User: Which surface of the target, a bacterial selenoprotein, does this 77-residue minibinder cover?

Target: MKQCSLNDFMEELKPWLDKSHIRSAELSGGDQLTIYFLDGMKNVYQIDDCNEKQIREVVSDLKKKGITVQE

Starting binder: SKRRRRAIREALEIAKIVAENPELSLEELIRIVERWLKKYGLPSYGTREILRHYHGSAIAIYLYLAAAVFGIKFLPQ

Co-folded model of the target and the binder:
Amino acid sequence: MKQCSLNDFMEELKPWLDKSHIRSAELSGGDQLTIYFLDGMKNVYQIDDCNEKQIREVVSDLKKKGITVQE
Amino acid sequence: SKRRRRAIREALEIAKIVAENPELSLEELIRIVERWLKKYGLPSYGTREILRHYHGSAIAIYLYLAAAVFGIKFLPQ
């Protein structure tokens, strides 16, 4: 199984990836995750080292935290 | 790794500086961030343009810097 930097990032930054910091998220084209912050700013993460299952796990984890993820 | 965790902690310290100092200029932020990037051997391509976009948003800056430690690419707006 290949390394998935997005999963590692999500785990390390877990306390900051919740409803008190994030308004919503969007998965675009299967390879870009956009995080929308409460202050109107956004980060677009390019996903190039995660398989489909790993990406679905990231999306699921965000949803479990109450964050709306548009796919 | 210990080095990765240290870099993440220092990135949080930078974000706290941004949050606690609303008068911090973009130029000062760039100097702080570029010093941090150099310390951890991270690329600084386009840092000024990225920070201009995020200036004043501590959470966006923190997660940008943290993602760089993991080698995750950012596409600014």
């Amino acid at each position: 199984m290949k390394q998935c930097s997005l999963n590692d990032f999500m785990e390390e930054l877990k306390p900051w990836l919740d409803k008190s910091h994030i308004r919503s998220a969007e998965l675009s084209g299967g390879d870009q995750l956009t995080i929308y912050f409460l202050d109107g700013m956004k980060n677009v993460y390019q996903i190039d080292d995660c398989n489909e299952k790993q990406i679905r796990e990231v999306v699921s984890d965000l949803k479990k935290k109450g964050i709306t993820v548009q796919e | 790794s210990k080095r990765r965790r240290r870099a993440i902690r220092e990135a949080l310290e930078i974000a706290k500086i941004v949050a606690e100092n609303p008068e911090l200029s973009l130029e000062e932020l760039i100097r702080i961030v570029e010093r941090w990037l150099k310390k951890y051997g991270l690329p600084s391509y386009g840092t000024r343009e990225i920070l201009r976009h995020y200036h004043g948003s501590a959470i966006a800056i923190y997660l940008y810097l943290a993602a760089a430690v993991f080698g995750i690419k950012f596409l600014p707006q």

Model: It covers a largely hydrophobic patch formed by the target's helical residues F9, L13 and W16 and strand residues F37, M41 and Y45. The binder's fourth helix lies across it, while its tail makes backbone hydrogen bonds with target V44 and Q46. All structures and outcomes here are model predictions, unconfirmed by experiment. Each design is compared with the parent sequence, the best one so far.

User: Would you expect A66→V to destabilise the complex?

Model: Yes, the complex is likely destabilised. Binder A66, in helix 4, sits against target F9 and L13. The valine design has no reliable pose, so crowding by its branched side chain is only a possible cause.

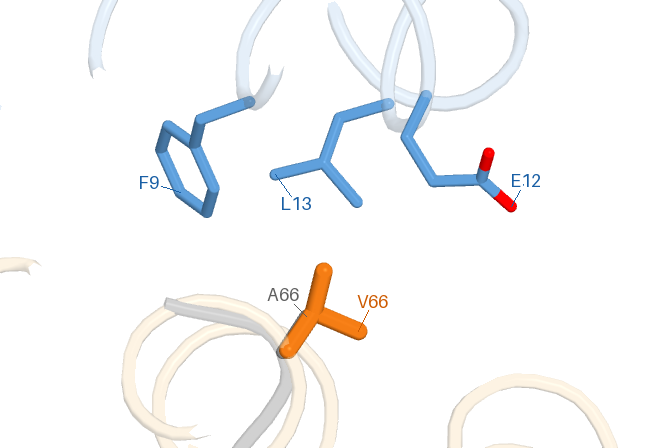
A66→V beside target F9, E12 and L13, with the old side chain gray, the new one orange and target residues blue. Only one of the repeated predictions is pictured each time, with dashes for its possible hydrogen bonds; only those that persist from model to model count as bonds in the text.

User: Is L63→I bad news for binding?

Model: Yes, it is predicted to be bad news. Binder L63, also in helix 4, touches target F9, L13 and F37. Isoleucine is similarly hydrophobic but branches nearer the backbone, which may fit poorly, though the model cannot place this design with confidence.

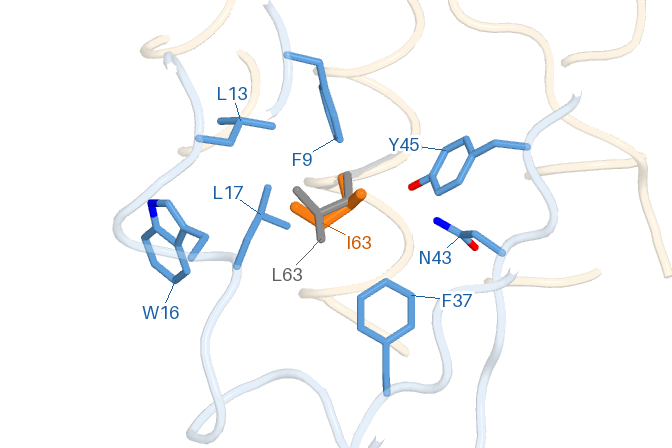
L63→I among target F9, L13, W16 and F37.

User: Claim: the Y54→L design and the parent sequence bind about equally. True or false?

Model: False; it is predicted to bind far better. In helix 3, tyrosine touches target M41 and hydrogen-bonds to target N43 and the K42 backbone. Leucine keeps only the M41 contact, while binder S57 and A60 now also reach M41 and binder I8 meets target L13. A smaller, nonpolar residue may let the binder settle closer. This becomes the parent sequence.

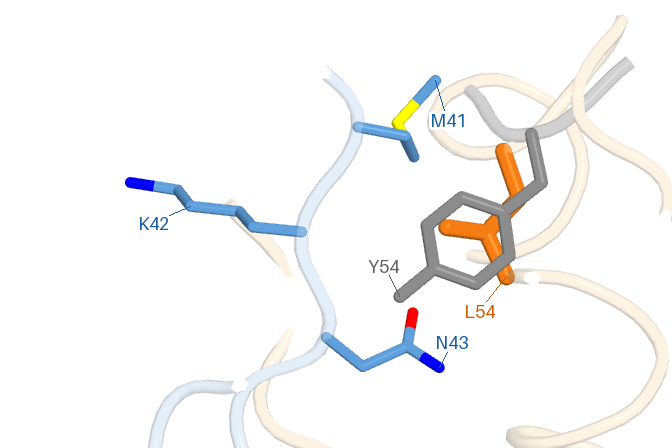
Y54→L near target M41, K42 and N43.

User: With S57→R and A60→L, does the binder hold on as well as before?

Model: No, its predicted hold is far weaker. Arginine turns the loop's hydrogen bond with target D39 into a salt bridge, and leucine still touches target F37 and M41. However, position 60 loses its backbone hydrogen bond to target N43, and binder I8, L54 and I59 lose contacts. The added bulk may wedge the surfaces apart.

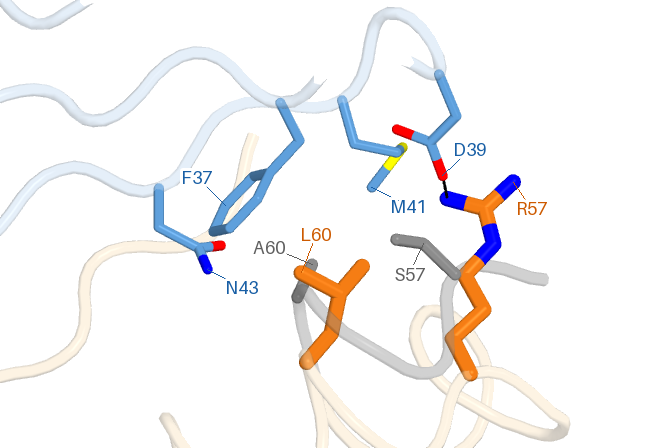
S57→R and A60→L with target F37, D39, M41 and N43.

User: Does binding get worse or better with A66→V, now that binder L54 is present?

Model: Far worse, most likely. Valine still touches target F9 and L13, but helix 1 loses contacts with target L13 and W16, and binder L63 loses its backbone hydrogen bond to target Y45. This parent sequence seems to have little room here.

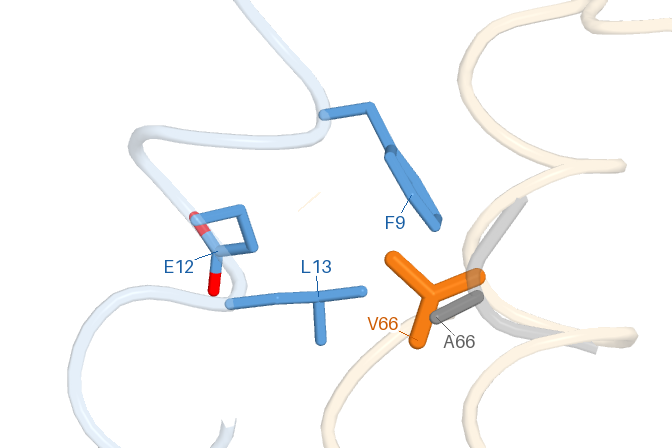
A66→V facing target F9, E12 and L13.

User: Would you expect I8→K to destabilise the complex?

Model: Yes, it is likely destabilised severely. Binder I8, in helix 1, rests on target E12 and L13. Lysine could in principle pair with the glutamate, but no dependable pose emerges, suggesting that nonpolar packing matters more.

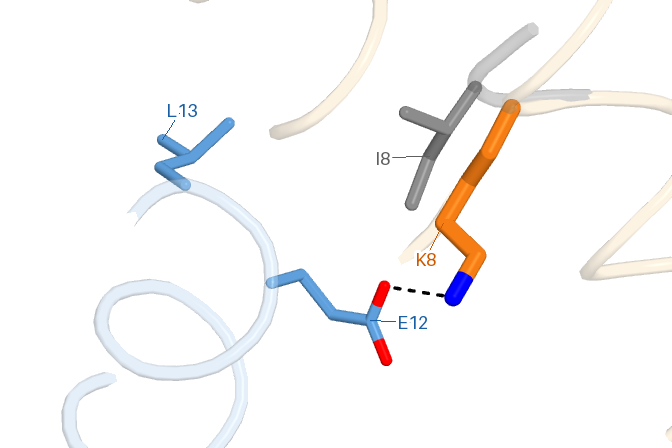
I8→K beside target E12 and L13.

User: Are A67→D and I72→H together bad news for binding?

Model: Yes, very bad news in the predictions. Both original residues cover target F9 and Y45, and the isoleucine also reaches target S5 and L6. Burying charged or polar groups there is probably costly, but the new pose is uncertain and neither replacement is tested alone.

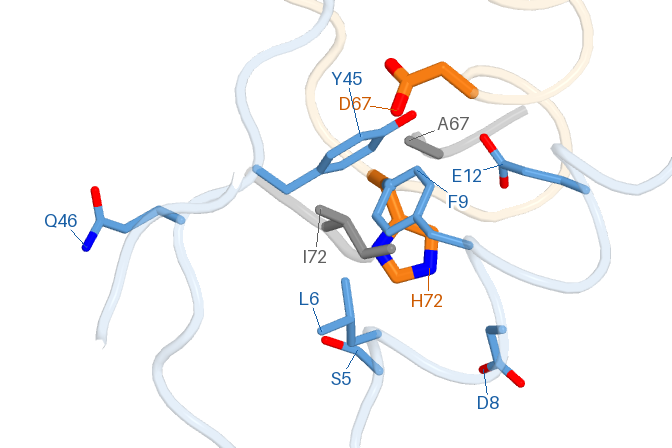
A67→D and I72→H near target S5, L6, F9 and Y45.

User: Claim: the design with H53→Q and L63→F binds about as well as the parent sequence. True or false?

Model: False; its computed binding is better. Phenylalanine keeps leucine's contacts and extends to target W16, L17 and I22, while glutamine only grazes target M41, where histidine rests. Binder I8 and I72 lose some packing. The ring plausibly fills the hydrophobic hollow more fully, although the two effects are not separated. Both replacements enter the parent sequence.

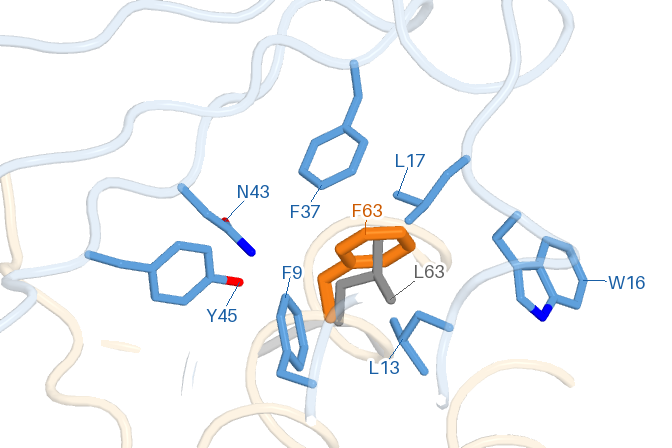
L63→F among target F9, L13, W16, L17 and F37.

User: Does the binder hold on as well with L75→M and Q77→N?

Model: No, it is expected to hold on less well. Methionine keeps the tail's backbone pairing with target V44 but loses target Q32, and the shorter asparagine scarcely reaches target K42 and V44. Thinner side-chain packing may explain the decline.

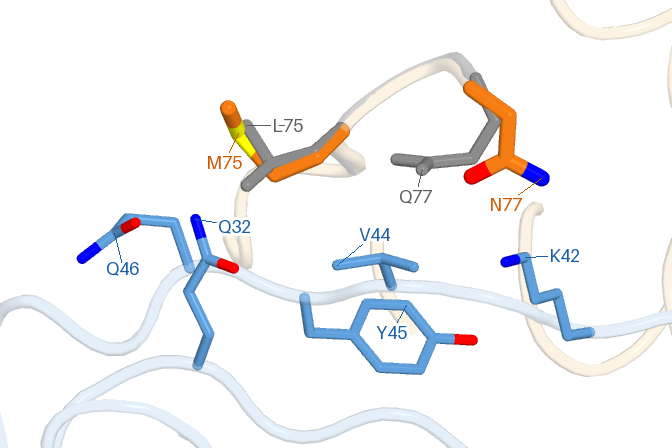
L75→M and Q77→N along target Q32, K42, V44 and Q46.

User: Does binding get worse or better with A66→V and A68→V?

Model: Most likely neither. Binder position 66 still touches target F9 and L13, and position 68 makes no lasting contact either way. Binder I59 gains target H21, perhaps offsetting binder F63's lost links to target F9 and Y45. The parent sequence stays unchanged.

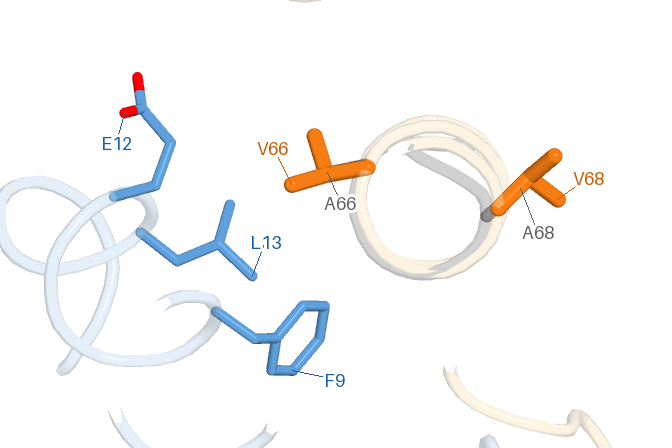
A66→V and A68→V with target F9, E12 and L13.

User: Would you expect A60→L with K73→N to destabilise the complex?

Model: Yes, likely by a wide margin. Asparagine keeps the tail's backbone pairing with target Q46 and adds a hydrogen bond to target D48. Yet leucine again lacks alanine's backbone bond to target N43, and binder L54 and S57 lose their contacts. This suggests that position 60 needs to be small, though A60→L never appears alone.

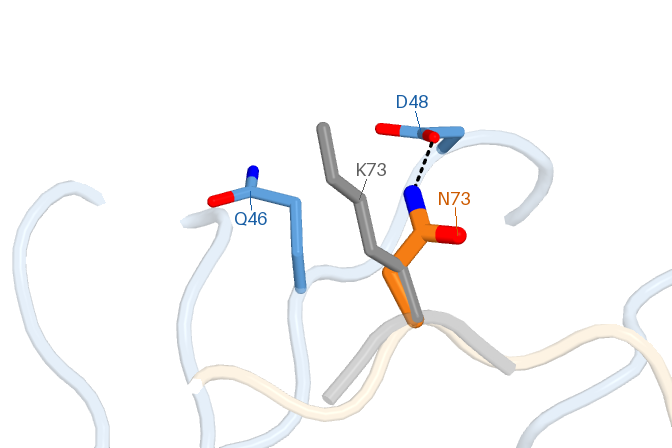
K73→N beside target Q46 and D48.

User: Is A66→D with L75→E bad news for binding?

Model: Yes, modelled binding is far worse. Aspartate loses target F9 and brings a negative charge close to target E12, probably causing repulsion. Glutamate keeps the backbone pairing but gives up leucine's packing against target Q32, V44 and Q46.

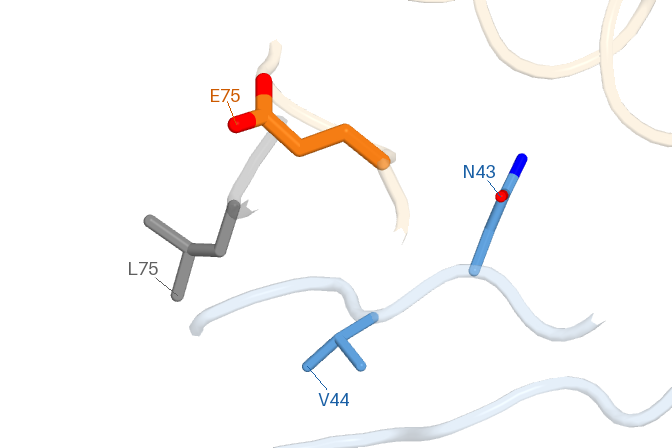
L75→E near target N43 and V44, with the old binder laid onto the new pose.

User: Claim: A66→F with A67→V leaves binding about equal. True or false?

Model: False; predicted binding is far worse. Both positions keep their partners, and phenylalanine adds target E12, but binder F63 and F70 lose backbone hydrogen bonds to target Y45 and S5, respectively. Together, the larger residues may displace helix 4.

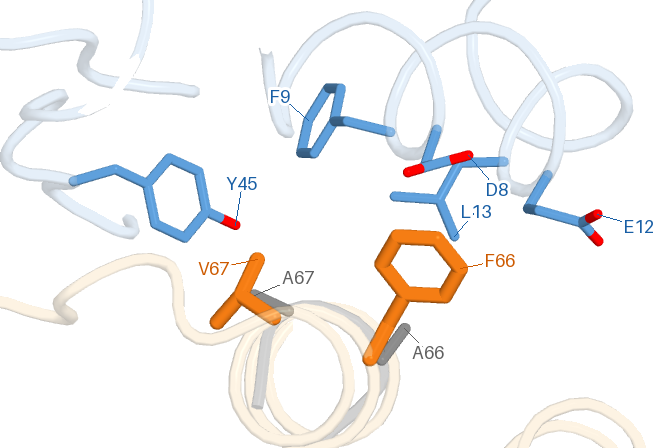
A66→F and A67→V against target F9, E12, L13 and Y45.

User: With A66→V alone on this parent sequence, does the binder hold on as well?

Model: Yes, about as well in the model. Valine adds target E12 and binder I59 gains target H21, while binder L12 and F63 lose contacts. The same replacement hurts earlier parent sequences, so tolerance apparently depends on context, perhaps on nearby binder F63.

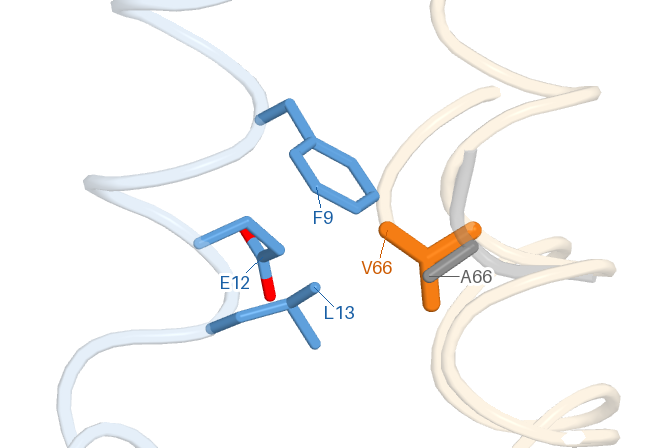
A66→V next to target F9, E12 and L13.

User: Does binding get worse or better with L75→Y?

Model: Far worse, most likely. Tyrosine keeps the backbone pairing and touches target V44 and Q46, but, like methionine and glutamate, loses target Q32. Leucine's shape seems to suit this spot, although the contacts hardly explain so large a drop.

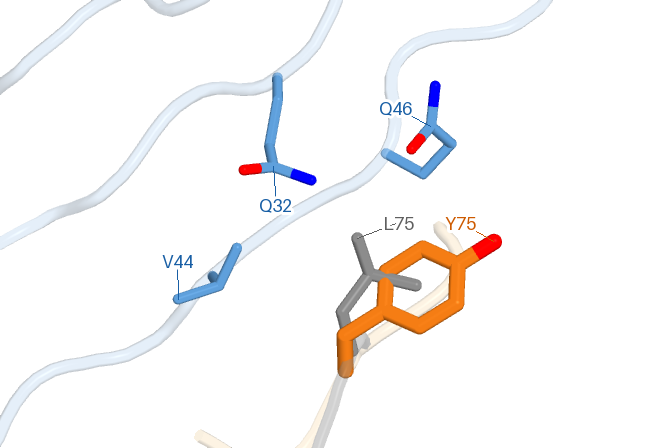
L75→Y beside target Q32, V44 and Q46.

User: Would you expect A66→L to destabilise the complex?

Model: No, stability likely stays about the same. Like valine, leucine keeps target F9 and L13 and adds E12, while binder L12 loses target W16 and binder F63 loses target F9. Gains and losses appear to cancel, and alanine is retained.

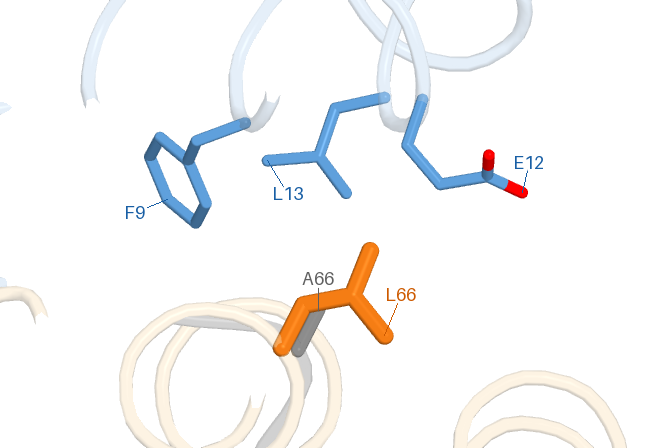
A66→L facing target F9, E12 and L13.

User: Are L54→Q and Y64→V bad news for binding?

Model: Yes, very bad news by prediction. Glutamine touches target M41 and restores the starting tyrosine's hydrogen bonds to target K42 and N43. Both polar residues fare poorly, perhaps because those bonds do not repay the cost of shedding water. Binder position 64 only brushes the target either way, but valine could also weaken helix 4.

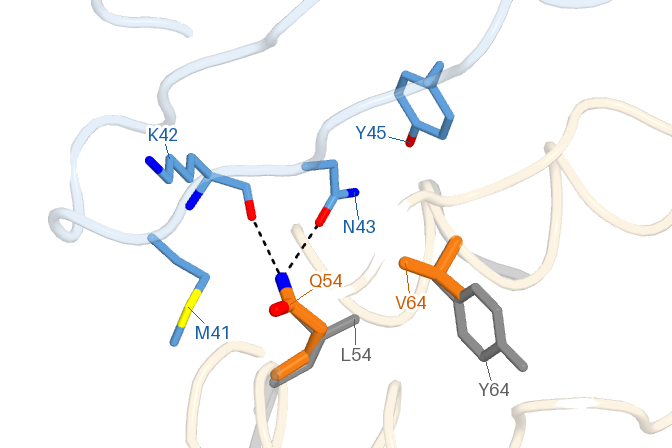
L54→Q and Y64→V near target M41, K42, N43 and Y45.

User: Claim: the design with R35→N and H55→K binds about as well as the parent sequence. True or false?

Model: True, predicted binding is about equal. Binder position 35, in helix 2, has no persistent target contact, and the new loop lysine merely skims target M41. Both seem peripheral, and neither replacement is kept.

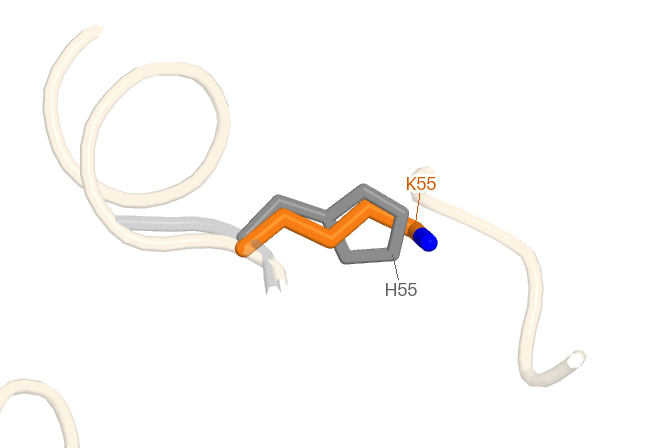
H55→K, with no target residue close enough to draw.

User: Does the binder hold on as well with L54→I and F70→S?

Model: No, it likely holds on less well. Isoleucine still touches target M41. Serine hydrogen-bonds to the target F9 backbone but drops phenylalanine's links to target S5 and E12, and binder F63 and A66 lose packing. A new salt bridge from binder R4 to target E12 apparently cannot compensate, and either replacement may contribute to the loss.

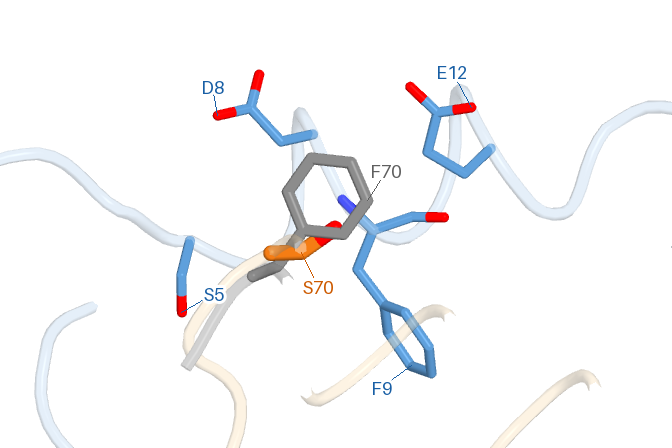
F70→S beside target S5, D8, F9 and E12.

User: Which design is best overall?

Model: The one carrying H53→Q, Y54→L and L63→F. It has a confidently modelled interface and is predicted to bind far better than the start.

Its sequence is: SKRRRRAIREALEIAKIVAENPELSLEELIRIVERWLKKYGLPSYGTREILRQLHGSAIAIYFYLAAAVFGIKFLPQ

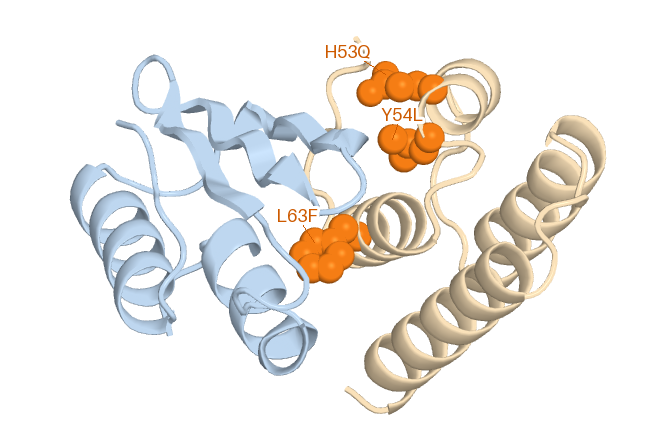
The final complex, with the target pale blue, the binder pale orange and side chains that differ from the start as orange spheres.

User: What does this target want from a binder?

Model: The predictions favor closely fitted hydrophobic side chains: phenylalanine at binder position 63 among target F9, L13, W16 and F37, leucine at 54 against target M41, and leucine at 75 on a tail paired with the target's strand. They also favor keeping binder I8 and, on the evidence of paired replacements, F70, I72 and the small A60 and A67. Binder position 66 suits alanine, tolerating valine or leucine in the final background.

They disfavor charges on the hydrophobic patch, extra bulk where helix 4 lies closest, and gaining hydrogen bonds or salt bridges at the expense of packing.